User: I want to learn what makes a small binder better against one target, a Uma2 family endonuclease from Spongiibacteraceae. These are the two chains.

Target sequence: MGSPHKTNLYRDLEALPACLRGEIMGGQLITRPSPNGKHIVAASNMSAEYNIPYQKGRGGPGGWWILQEPEVHLVLDEVVVVPDVVGWRKDRMPDIPGSHKFNIVPDWVCEILSPSTASVDRVLKKPLYARYGVEFLWLADLADCTLETFELQGNYWQSTGLFSGNAMVSVQPFEDSAVCLTDLMGDW

Starting binder sequence: QPLSPAERERNRRIFEATMQRLAERYGPLSERAYDFYLELALALGDEALRDLLRIIEQRQRAAAAAAQ

Folding the sequences together gives this model.
């Protein structure tokens, strides 16, 4: 009798139909539907506003990779997330990977919440990011038109801001930019 | 804010009691899933803990229905 084999959740993730997004947490494949149009617009806006000054260095310091929906492996093939927008300081990831798997813990993560995903993001992913050492976390809630921002302190999130309506956002890690919240989330 | 030792112990008891009820109704979680959720429960405030337990129940109910 051969040795027992581990369930290959990453293969199961790869086999999902295109209408589902898959993540792996706690030894489980967790799926959710593809995002709606408002979510897609917000992710595009969020990425664009910080990519120009922080990745390209135009009107800002550069020194970052700012990417949309990369497959992030907090543990290769075992803890796999797909955050909406992600940042790494180039000092920590000087070259992007040759494959689709980003196996370096992000410095910044932004999750854009919809009603169907908000609990998973707040209850599972937010503590998960703290456990693996993501330094900055942003939660953009499209239903409330709010942005909550956090900095990791030890194993816990310290709130660094709560923005609503048409507030100007200038907060870690992108404090050199001041961006109107509606430019980040969409003008609805 | 970190939970106090008393808050962590209360959360553990609530989590364990809930997992026992869900295991009787829908079948037990795998050891890996149980440990993952327990670690979360020991770090969550009251509202987030309730949300966690609801997520676990919804997933266990769906898994049990799929096995029929």
């Amino acid at each position: 009798m051969g040795s027992p084999h581990k369930t290959n959740l990453y293969r199961d993730l790869e086999a999902l139909p295109a209408c589902l997004r898959g993540e792996i947490m706690g030894g489980q494949l967790i799926t959710r539907p593809s995002p709606n149009g408002k979510h897609i617009v917000a992710a595009s806006n969020m990425s664009a506003e910080y990519n120009i000054p922080y990745q390209k260095g135009r009107g800002g310091p550069g020194g970052w990779w700012i990417l949309q929906e990369p497959e992030v492996h907090l543990v290769l093939d075992e803890v796999v997330v797909v955050p909406d927008v992600v940042g790494w300081r180039k000092d920590r990831m000087p070259d992007i990977p040759g494959s689709h798997k980003f196996n370096i813990v992000p410095d910044w993560v932004c999750e854009i919440l919809s009603p169907s995903t908000a609990s998973v993001d707040r209850v599972l992913k937010k503590p998960l990011y703290a456990r693996y050492g993501v330094e900055f976390l942003w939660l953009a809630d499209l239903a409330d038109c709010t942005l909550e921002t956090f900095e990791l302190q030890g194993n816990y999130w310290q709130s660094t801001g709560l923005f609503s309506g048409n507030a100007m956002v200038s907060v870690q890690p992108f404090e050199d930019s001041a961006v109107c919240l509606t430019d980040l989330m969409g003008d609805w | 804010q970190p939970l106090s030792p008393a808050e962590r112990e209360r959360n553990r008891r609530i989590f364990e009691a809930t997992m026992q009820r869900l295991a009787e109704r829908y079948g037990p979680l795998s050891e890996r899933a149980y440990d993952f959720y327990l670690e979360l429960a020991l770090a969550l405030g009251d509202e987030a803990l309730r949300d966690l337990l609801r997520i676990i129940e919804q997933r266990q109910r769906a898994a049990a229905a799929a096995a029929q």

Where does the binder sit?

Reply: It covers a target helix running from about Ser119 to Arg131, plus the neighbouring stretch from Met25 to Ile30. Binder helix 2 supplies Arg32 (near target Gly27, with a salt bridge to Glu78), Ala33 and Tyr37 (on Gln28), Phe36 (on Met25 and Gly26) and Leu40 (on Leu124 and Pro127). Helix 3 supplies Leu52 and Ile55, against Val123, and Arg59, near Leu29 and Ile30. Structures and binding effects alike are computed, by scoring interfaces that a model generated; nothing here is measured.

User: Does p.Ala33Phe + p.Phe36His + p.Tyr37His weaken or strengthen the binder's grip on the target?

Reply: It weakens it, and by a large margin, according to the prediction. All three swaps fall on helix 2. Phe36 covers target Met25 and Gly26, while Tyr37 hydrogen-bonds to Gln28 and also rests on Leu124. The model offers no reliable pose for the mutant, so its new contacts are unknown. Histidine is smaller and more polar than phenylalanine, which may suit Met25 poorly, but the swaps aren't separated. The start remains the running best.

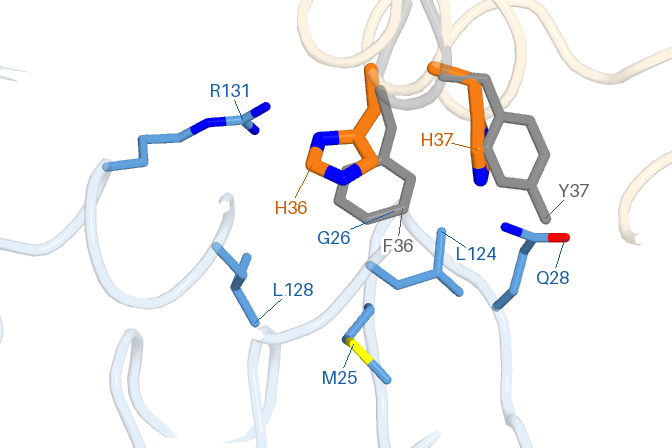
Binder p.Phe36His + p.Tyr37His laid onto the earlier pose, old side chains gray and new ones orange, with target Met25, Gln28 and Leu124 among the residues in blue. Only one of the repeated predictions is pictured each time, with dashes for its possible hydrogen bonds; the text goes by what most predictions agree on, which may be fewer bonds.

User: Does p.Arg32Glu + p.Glu39Ala + p.Leu40Phe strengthen how the binder holds onto the target?

Reply: No, binding is predicted to get much weaker. Glu32 gives up the salt bridge to target Glu78 but hydrogen-bonds to the backbone of Gly27. Phe40 keeps Leu124 and Pro127 and adds Leu128. Ala39 removes a negative charge close to target Arg131, a possible cost, though the contacts alone don't account for so large a drop. The start stays in place.

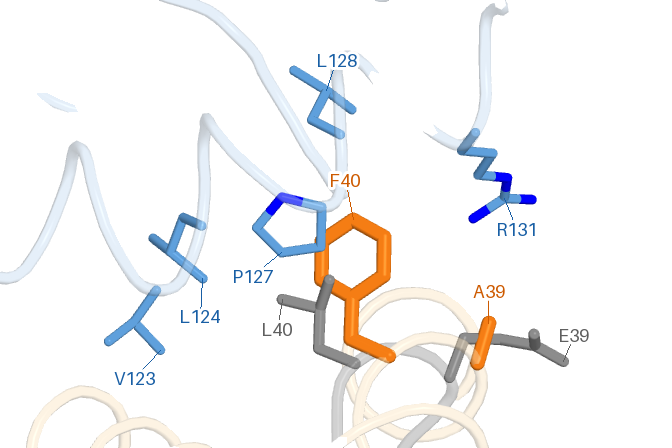
Binder p.Leu40Phe + p.Glu39Ala beside target Leu124, Pro127, Leu128 and Arg131.

User: Should I expect p.Asp51Asn to leave binding intact, or change it?

Reply: Change it, for the worse, and the predicted loss is large. Asp51 is on helix 3 and only grazes target Val123. Asparagine is about the same size but uncharged. This is a lone swap, so the loss belongs to it, yet such a slight contact doesn't explain it, and the model can't place the mutant dependably. The running best is unchanged.

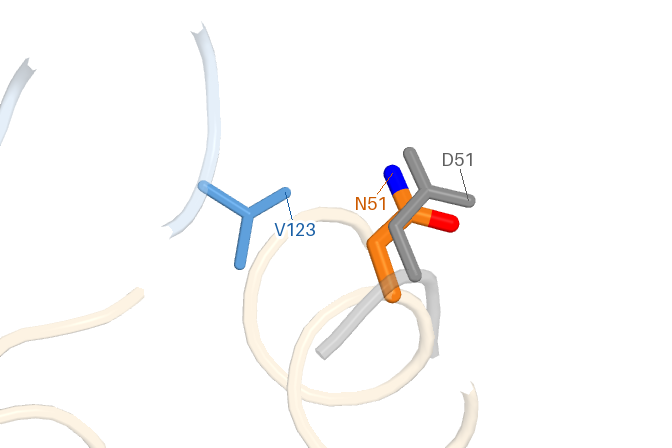
Binder p.Asp51Asn near target Val123.

User: True or false: compared with the running best, p.Arg32Leu + p.Leu44Val + p.Arg54Gln changes binding very little.

Reply: False; binding is predicted to deteriorate, plainly though not drastically. Leu32 still lies against target Gly26 and Gly27, but the salt bridge to Glu78 goes, probably because leucine has no charge or polar group to offer. Val44 loses a faint touch on Val123, position 54 has no steady contact either way, and Arg59 loses its hydrogen bond to the backbone of Leu29. The start is kept.

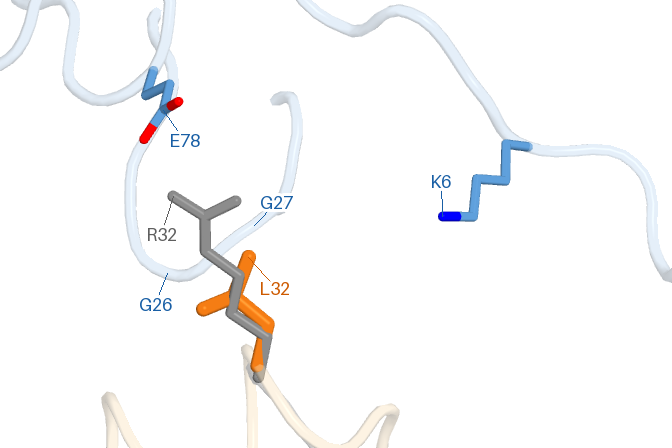
Binder p.Arg32Leu near target Gly26, Gly27 and Glu78.

User: Does p.Ala48Leu + p.Asp51Asn + p.Arg54Pro render the binder less effective?

Reply: Yes, far less effective, on the prediction. All three are on helix 3, where Ala48 and Asp51 just reach target Val123 and Arg54 touches nothing steadily. p.Asp51Asn is already harmful alone, so it may suffice here; the other two can't be judged. No trustworthy pose emerges, and the start carries on.

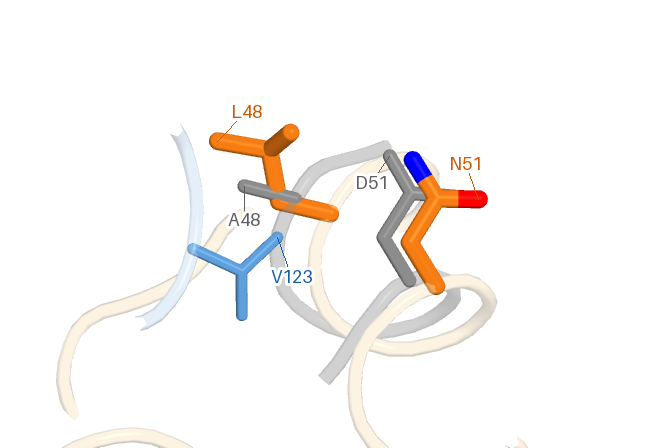
Binder p.Asp51Asn + p.Ala48Leu near target Val123.

User: Does p.Ala33Lys + p.Phe36Leu + p.Leu44Ile weaken or strengthen the grip?

Reply: Weakens it, with a large predicted loss. Ala33 sits on target Gln28, Phe36 on Met25 and Gly26, and Leu44 lightly on Val123. Leucine is greasy like phenylalanine but smaller and not aromatic, so it may fill the space by Met25 less well. With three swaps and no dependable pose, that is only a suspicion. The start still leads.

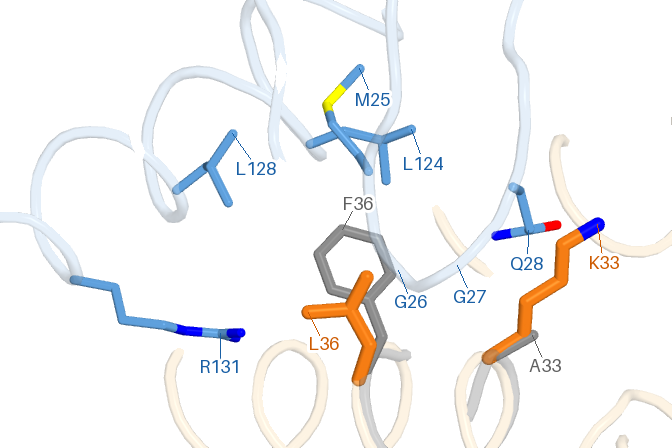
Binder p.Phe36Leu + p.Ala33Lys laid onto the earlier pose, near target Met25, Gly26 and Gln28.

User: Does p.Ala33Ser + p.Arg54Lys + p.Ile55Leu strengthen the hold?

Reply: No, it is predicted to become much weaker. These are mild replacements: Ser33 is slightly larger and more polar than alanine, Lys54 keeps its charge, and Leu55 stays greasy where Ile55 lies on target Ser119 and Val123. The model settles on no clear pose, and the known contacts don't say which swap hurts. The running best stands.

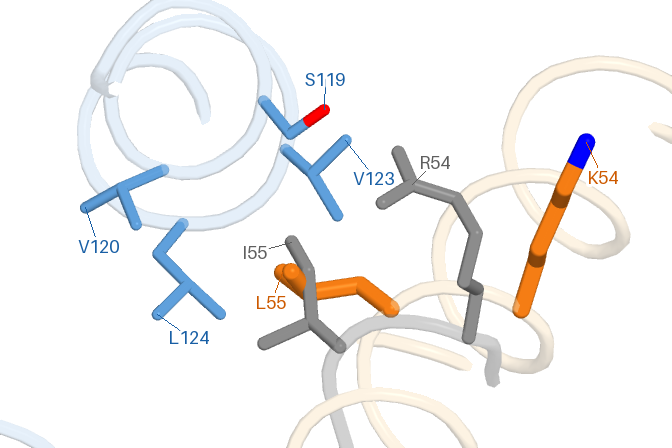
Binder p.Ile55Leu + p.Arg54Lys near target Ser119, Val120, Val123 and Leu124.

User: Should I expect p.Gln1Tyr + p.Phe36Tyr + p.Ile55Lys to leave binding intact, or change it?

Reply: Change it, much for the worse, the model predicts. Gln1 barely meets target Tyr156, whereas Phe36 and Ile55 both make real contacts. Lys55 would put a positive charge beside greasy Val123, a likely penalty. Tyr36 stays aromatic but adds a polar hydroxyl near Met25. The mutant's pose is too uncertain to apportion blame, and the start is retained.

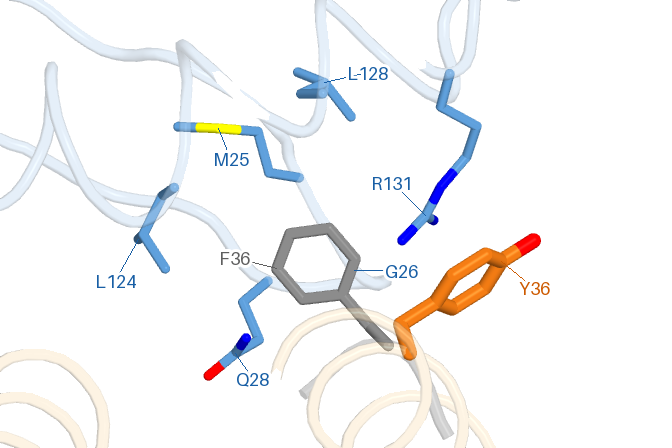
Binder p.Phe36Tyr laid onto the earlier pose, near target Met25, Gly26 and Leu124.

User: True or false: p.Ala33Val + p.Leu40Pro + p.Arg54Lys changes binding very little against the running best.

Reply: False; binding is predicted to deteriorate badly. Val33 still rests on target Gln28, and Phe36 even picks up Leu124. Pro40 holds Pro127 but loses Leu124. Proline also tends to disturb a helix, which may matter in helix 2, though the swap isn't tested alone. The start remains the reference.

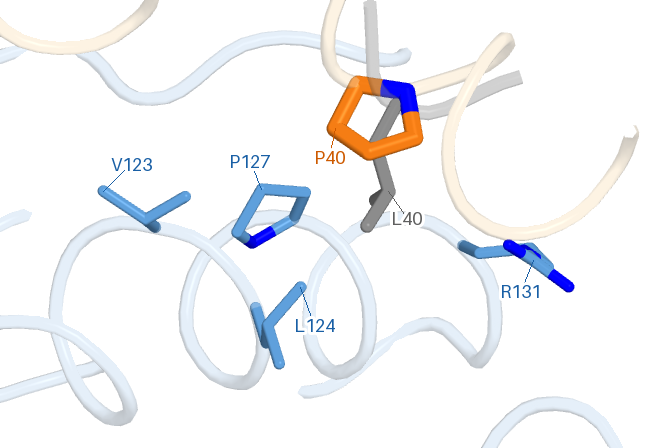
Binder p.Leu40Pro near target Leu124, Pro127 and Arg131.

User: Does p.Leu49Phe + p.Asp51Gln + p.Arg59Gln render the binder less effective?

Reply: No, more effective, by a plain predicted margin. Gln51 now lies against target Ser119 and Val123, where Asp51 only brushed Val123; its longer side chain probably helps it reach. Ile55 gains Leu124 while Leu40 loses it. Gln59 keeps Ile30 but not the hydrogen bond to the backbone of Leu29 in this model, and Phe49 has no steady contact. Credit belongs to the trio, which becomes the running best.

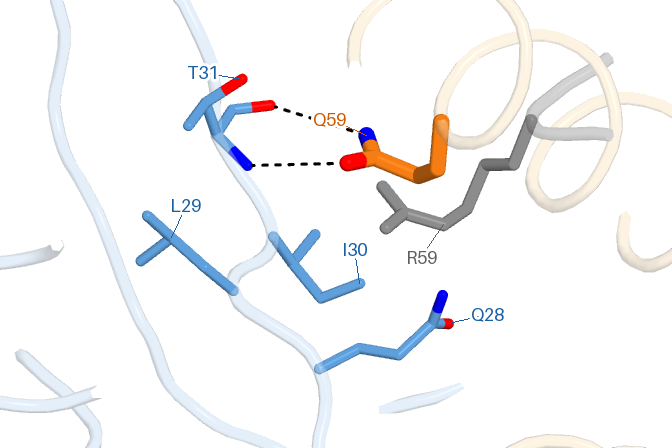
Binder p.Arg59Gln near target Gln28, Leu29 and Ile30.

User: Now p.Arg32Glu alone: does it weaken or strengthen the grip?

Reply: Strengthens it, plainly, by prediction. Arg32 touches target Gly26 and Gly27 and forms the salt bridge to Glu78. Glu32 keeps both glycines and trades that salt bridge for a hydrogen bond to the backbone of Gly27. That bond may be worth more here, and glutamate no longer needs Glu78 as a partner. Since this is a single swap, the gain is its own, and the mutant becomes the running best.

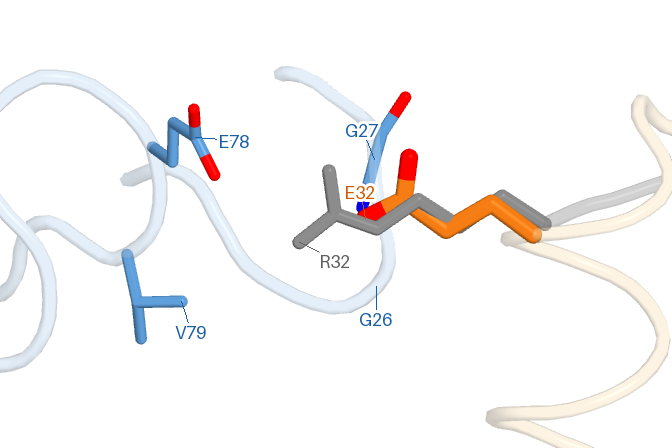
Binder p.Arg32Glu near target Gly26, Gly27 and Glu78.

User: Does p.Phe36Lys + p.Ala48Ile + p.Gln59Tyr strengthen the hold?

Reply: No, the prediction is much weaker binding. Phe36 is on target Met25 and Gly26, Ala48 skims Val123, and Gln59 in the running best both hydrogen-bonds to the backbone of Leu29 and touches Ile30. Lys36 replaces a greasy ring with a charge, a poor match for Met25 and a plausible part of the loss. No firm pose shows what the others do. The Glu32 design continues.

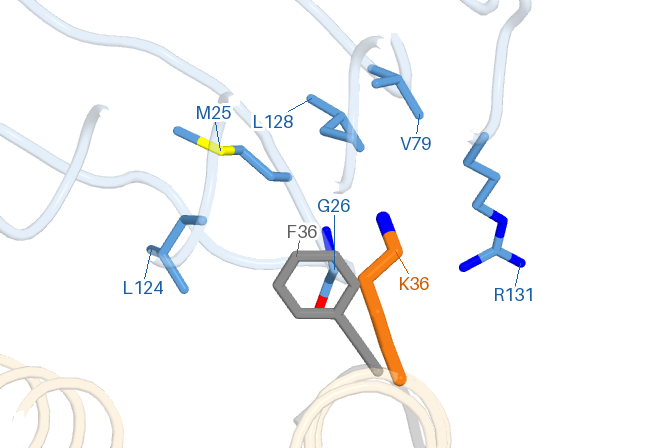
Binder p.Phe36Lys laid onto the earlier pose, near target Met25, Gly26 and Leu124.

User: Should I expect p.Ala48Asp + p.Arg54Pro + p.Ala63Gln to leave binding intact, or change it?

Reply: Change it, for the better, and plainly so in the prediction. Asp48 makes a fuller contact with target Val123 than Ala48 did. Gln63, near the end of helix 3, hydrogen-bonds to Gln28, which alanine's side chain cannot do. Pro54, like Arg54, has no steady contact. The new bond is a likely contributor, but the three aren't separated. All are carried forward in the new running best.

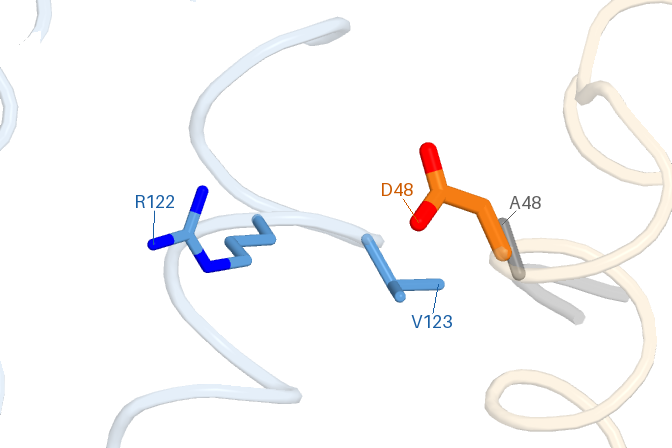
Binder p.Ala48Asp near target Arg122 and Val123.

User: True or false: p.Glu31Tyr + p.Tyr37Asn + p.Leu40Met changes binding very little.

Reply: False; binding is predicted to deteriorate greatly. Asn37 only skims target Gln28, losing Tyr37's hydrogen bond and broad contact, perhaps because it is much smaller. Met40 still meets Pro127, and Tyr31 touches nothing steadily. Hydrogen bonds from Glu32, Gln59 and Gln63 vanish too, so the damage is spread out and can't be pinned on one swap. The running best holds.

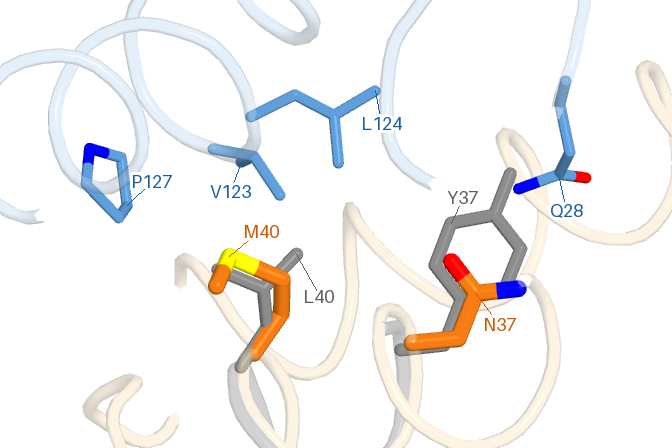
Binder p.Leu40Met + p.Tyr37Asn near target Gln28, Leu124 and Pro127.

User: Does p.Glu31Gln + p.Phe36Met + p.Glu39Ala render the binder less effective?

Reply: Yes, much less effective, as predicted. In the running best, Glu39 forms a salt bridge with target Arg131, and uncharged Ala39 cannot. Met36 still covers Met25 and Gly26, so its listed contacts show no loss. Gln63 drops its bond to Gln28, and position 31 is idle. The lost salt bridge is a reasonable suspect, not a proven one. Nothing is carried forward.

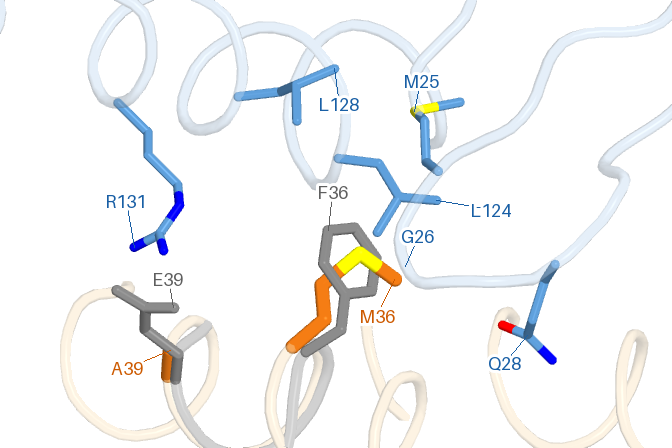
Binder p.Phe36Met + p.Glu39Ala near target Met25, Gly26 and Arg131.

User: And p.Phe36Leu alone: does it weaken or strengthen the grip?

Reply: Weakens it, with a large predicted loss, and here the swap stands alone. Leu36 keeps target Gly26 but loses Met25, probably because it is smaller than phenylalanine. Glu32 also loses its packing on Gly27, and Gln59 its hydrogen bond to the backbone of Leu29. The running best keeps Phe36.

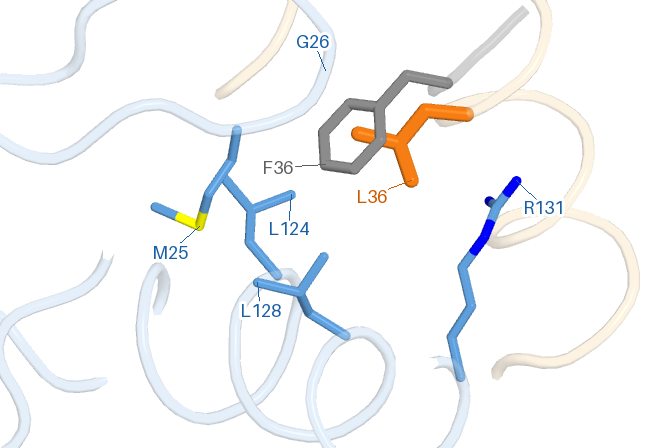
Binder p.Phe36Leu near target Met25, Gly26 and Leu124.

User: Which design is the overall best, then?

Reply: The one carrying p.Arg32Glu, p.Ala48Asp, p.Leu49Phe, p.Asp51Gln, p.Arg54Pro, p.Arg59Gln and p.Ala63Gln. It is predicted to bind far better than the start, though whether it really binds is unknown.

Final binder sequence: QPLSPAERERNRRIFEATMQRLAERYGPLSEEAYDFYLELALALGDEDFRQLLPIIEQQQRAQAAAAQ

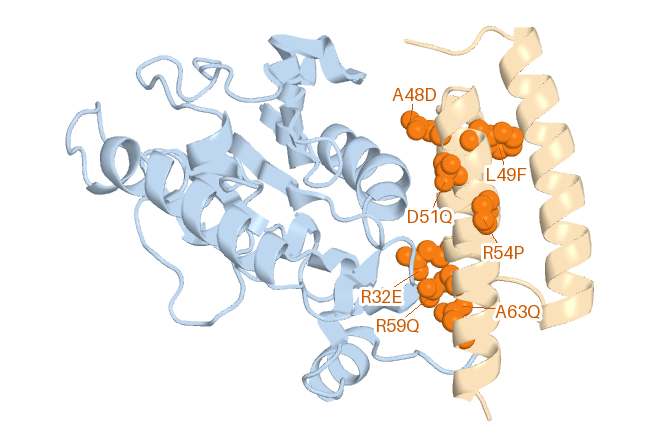
The whole final complex, target pale blue and binder pale orange, with the side chains that differ from the start as orange spheres.

User: What does this target want from a binder?

Reply: The predictions favor a large greasy aromatic at position 36, over target Met25 and Gly26. Leucine fails there alone, and histidine, tyrosine, lysine and methionine all appear in mutants that do much worse. At 32 they favor glutamate, which reaches the backbone of Gly27; leucine appears only in a weaker mix.

Keep Tyr37 for Gln28, Glu39 for Arg131, and Leu40 for Pro127. Every mutant altering them does far worse, though always with other swaps present. The same caution covers small Ala33 on Gln28 and greasy Ile55 against the Val123 side of the helix.

Along helix 3, polar side chains with some reach look useful: Gln51 by Ser119, Gln59 by Leu29 and Ile30, and Gln63 by Gln28. Each arrives in a successful group, so its own share is unknown. Asp48 does too, whereas leucine and isoleucine at 48 appear only in failing mixes. Avoid asparagine at 51, which fails alone for reasons the contacts don't reveal. Position 54 makes no steady contact, and its proline appears in both a failing and a successful mutant, so it teaches little.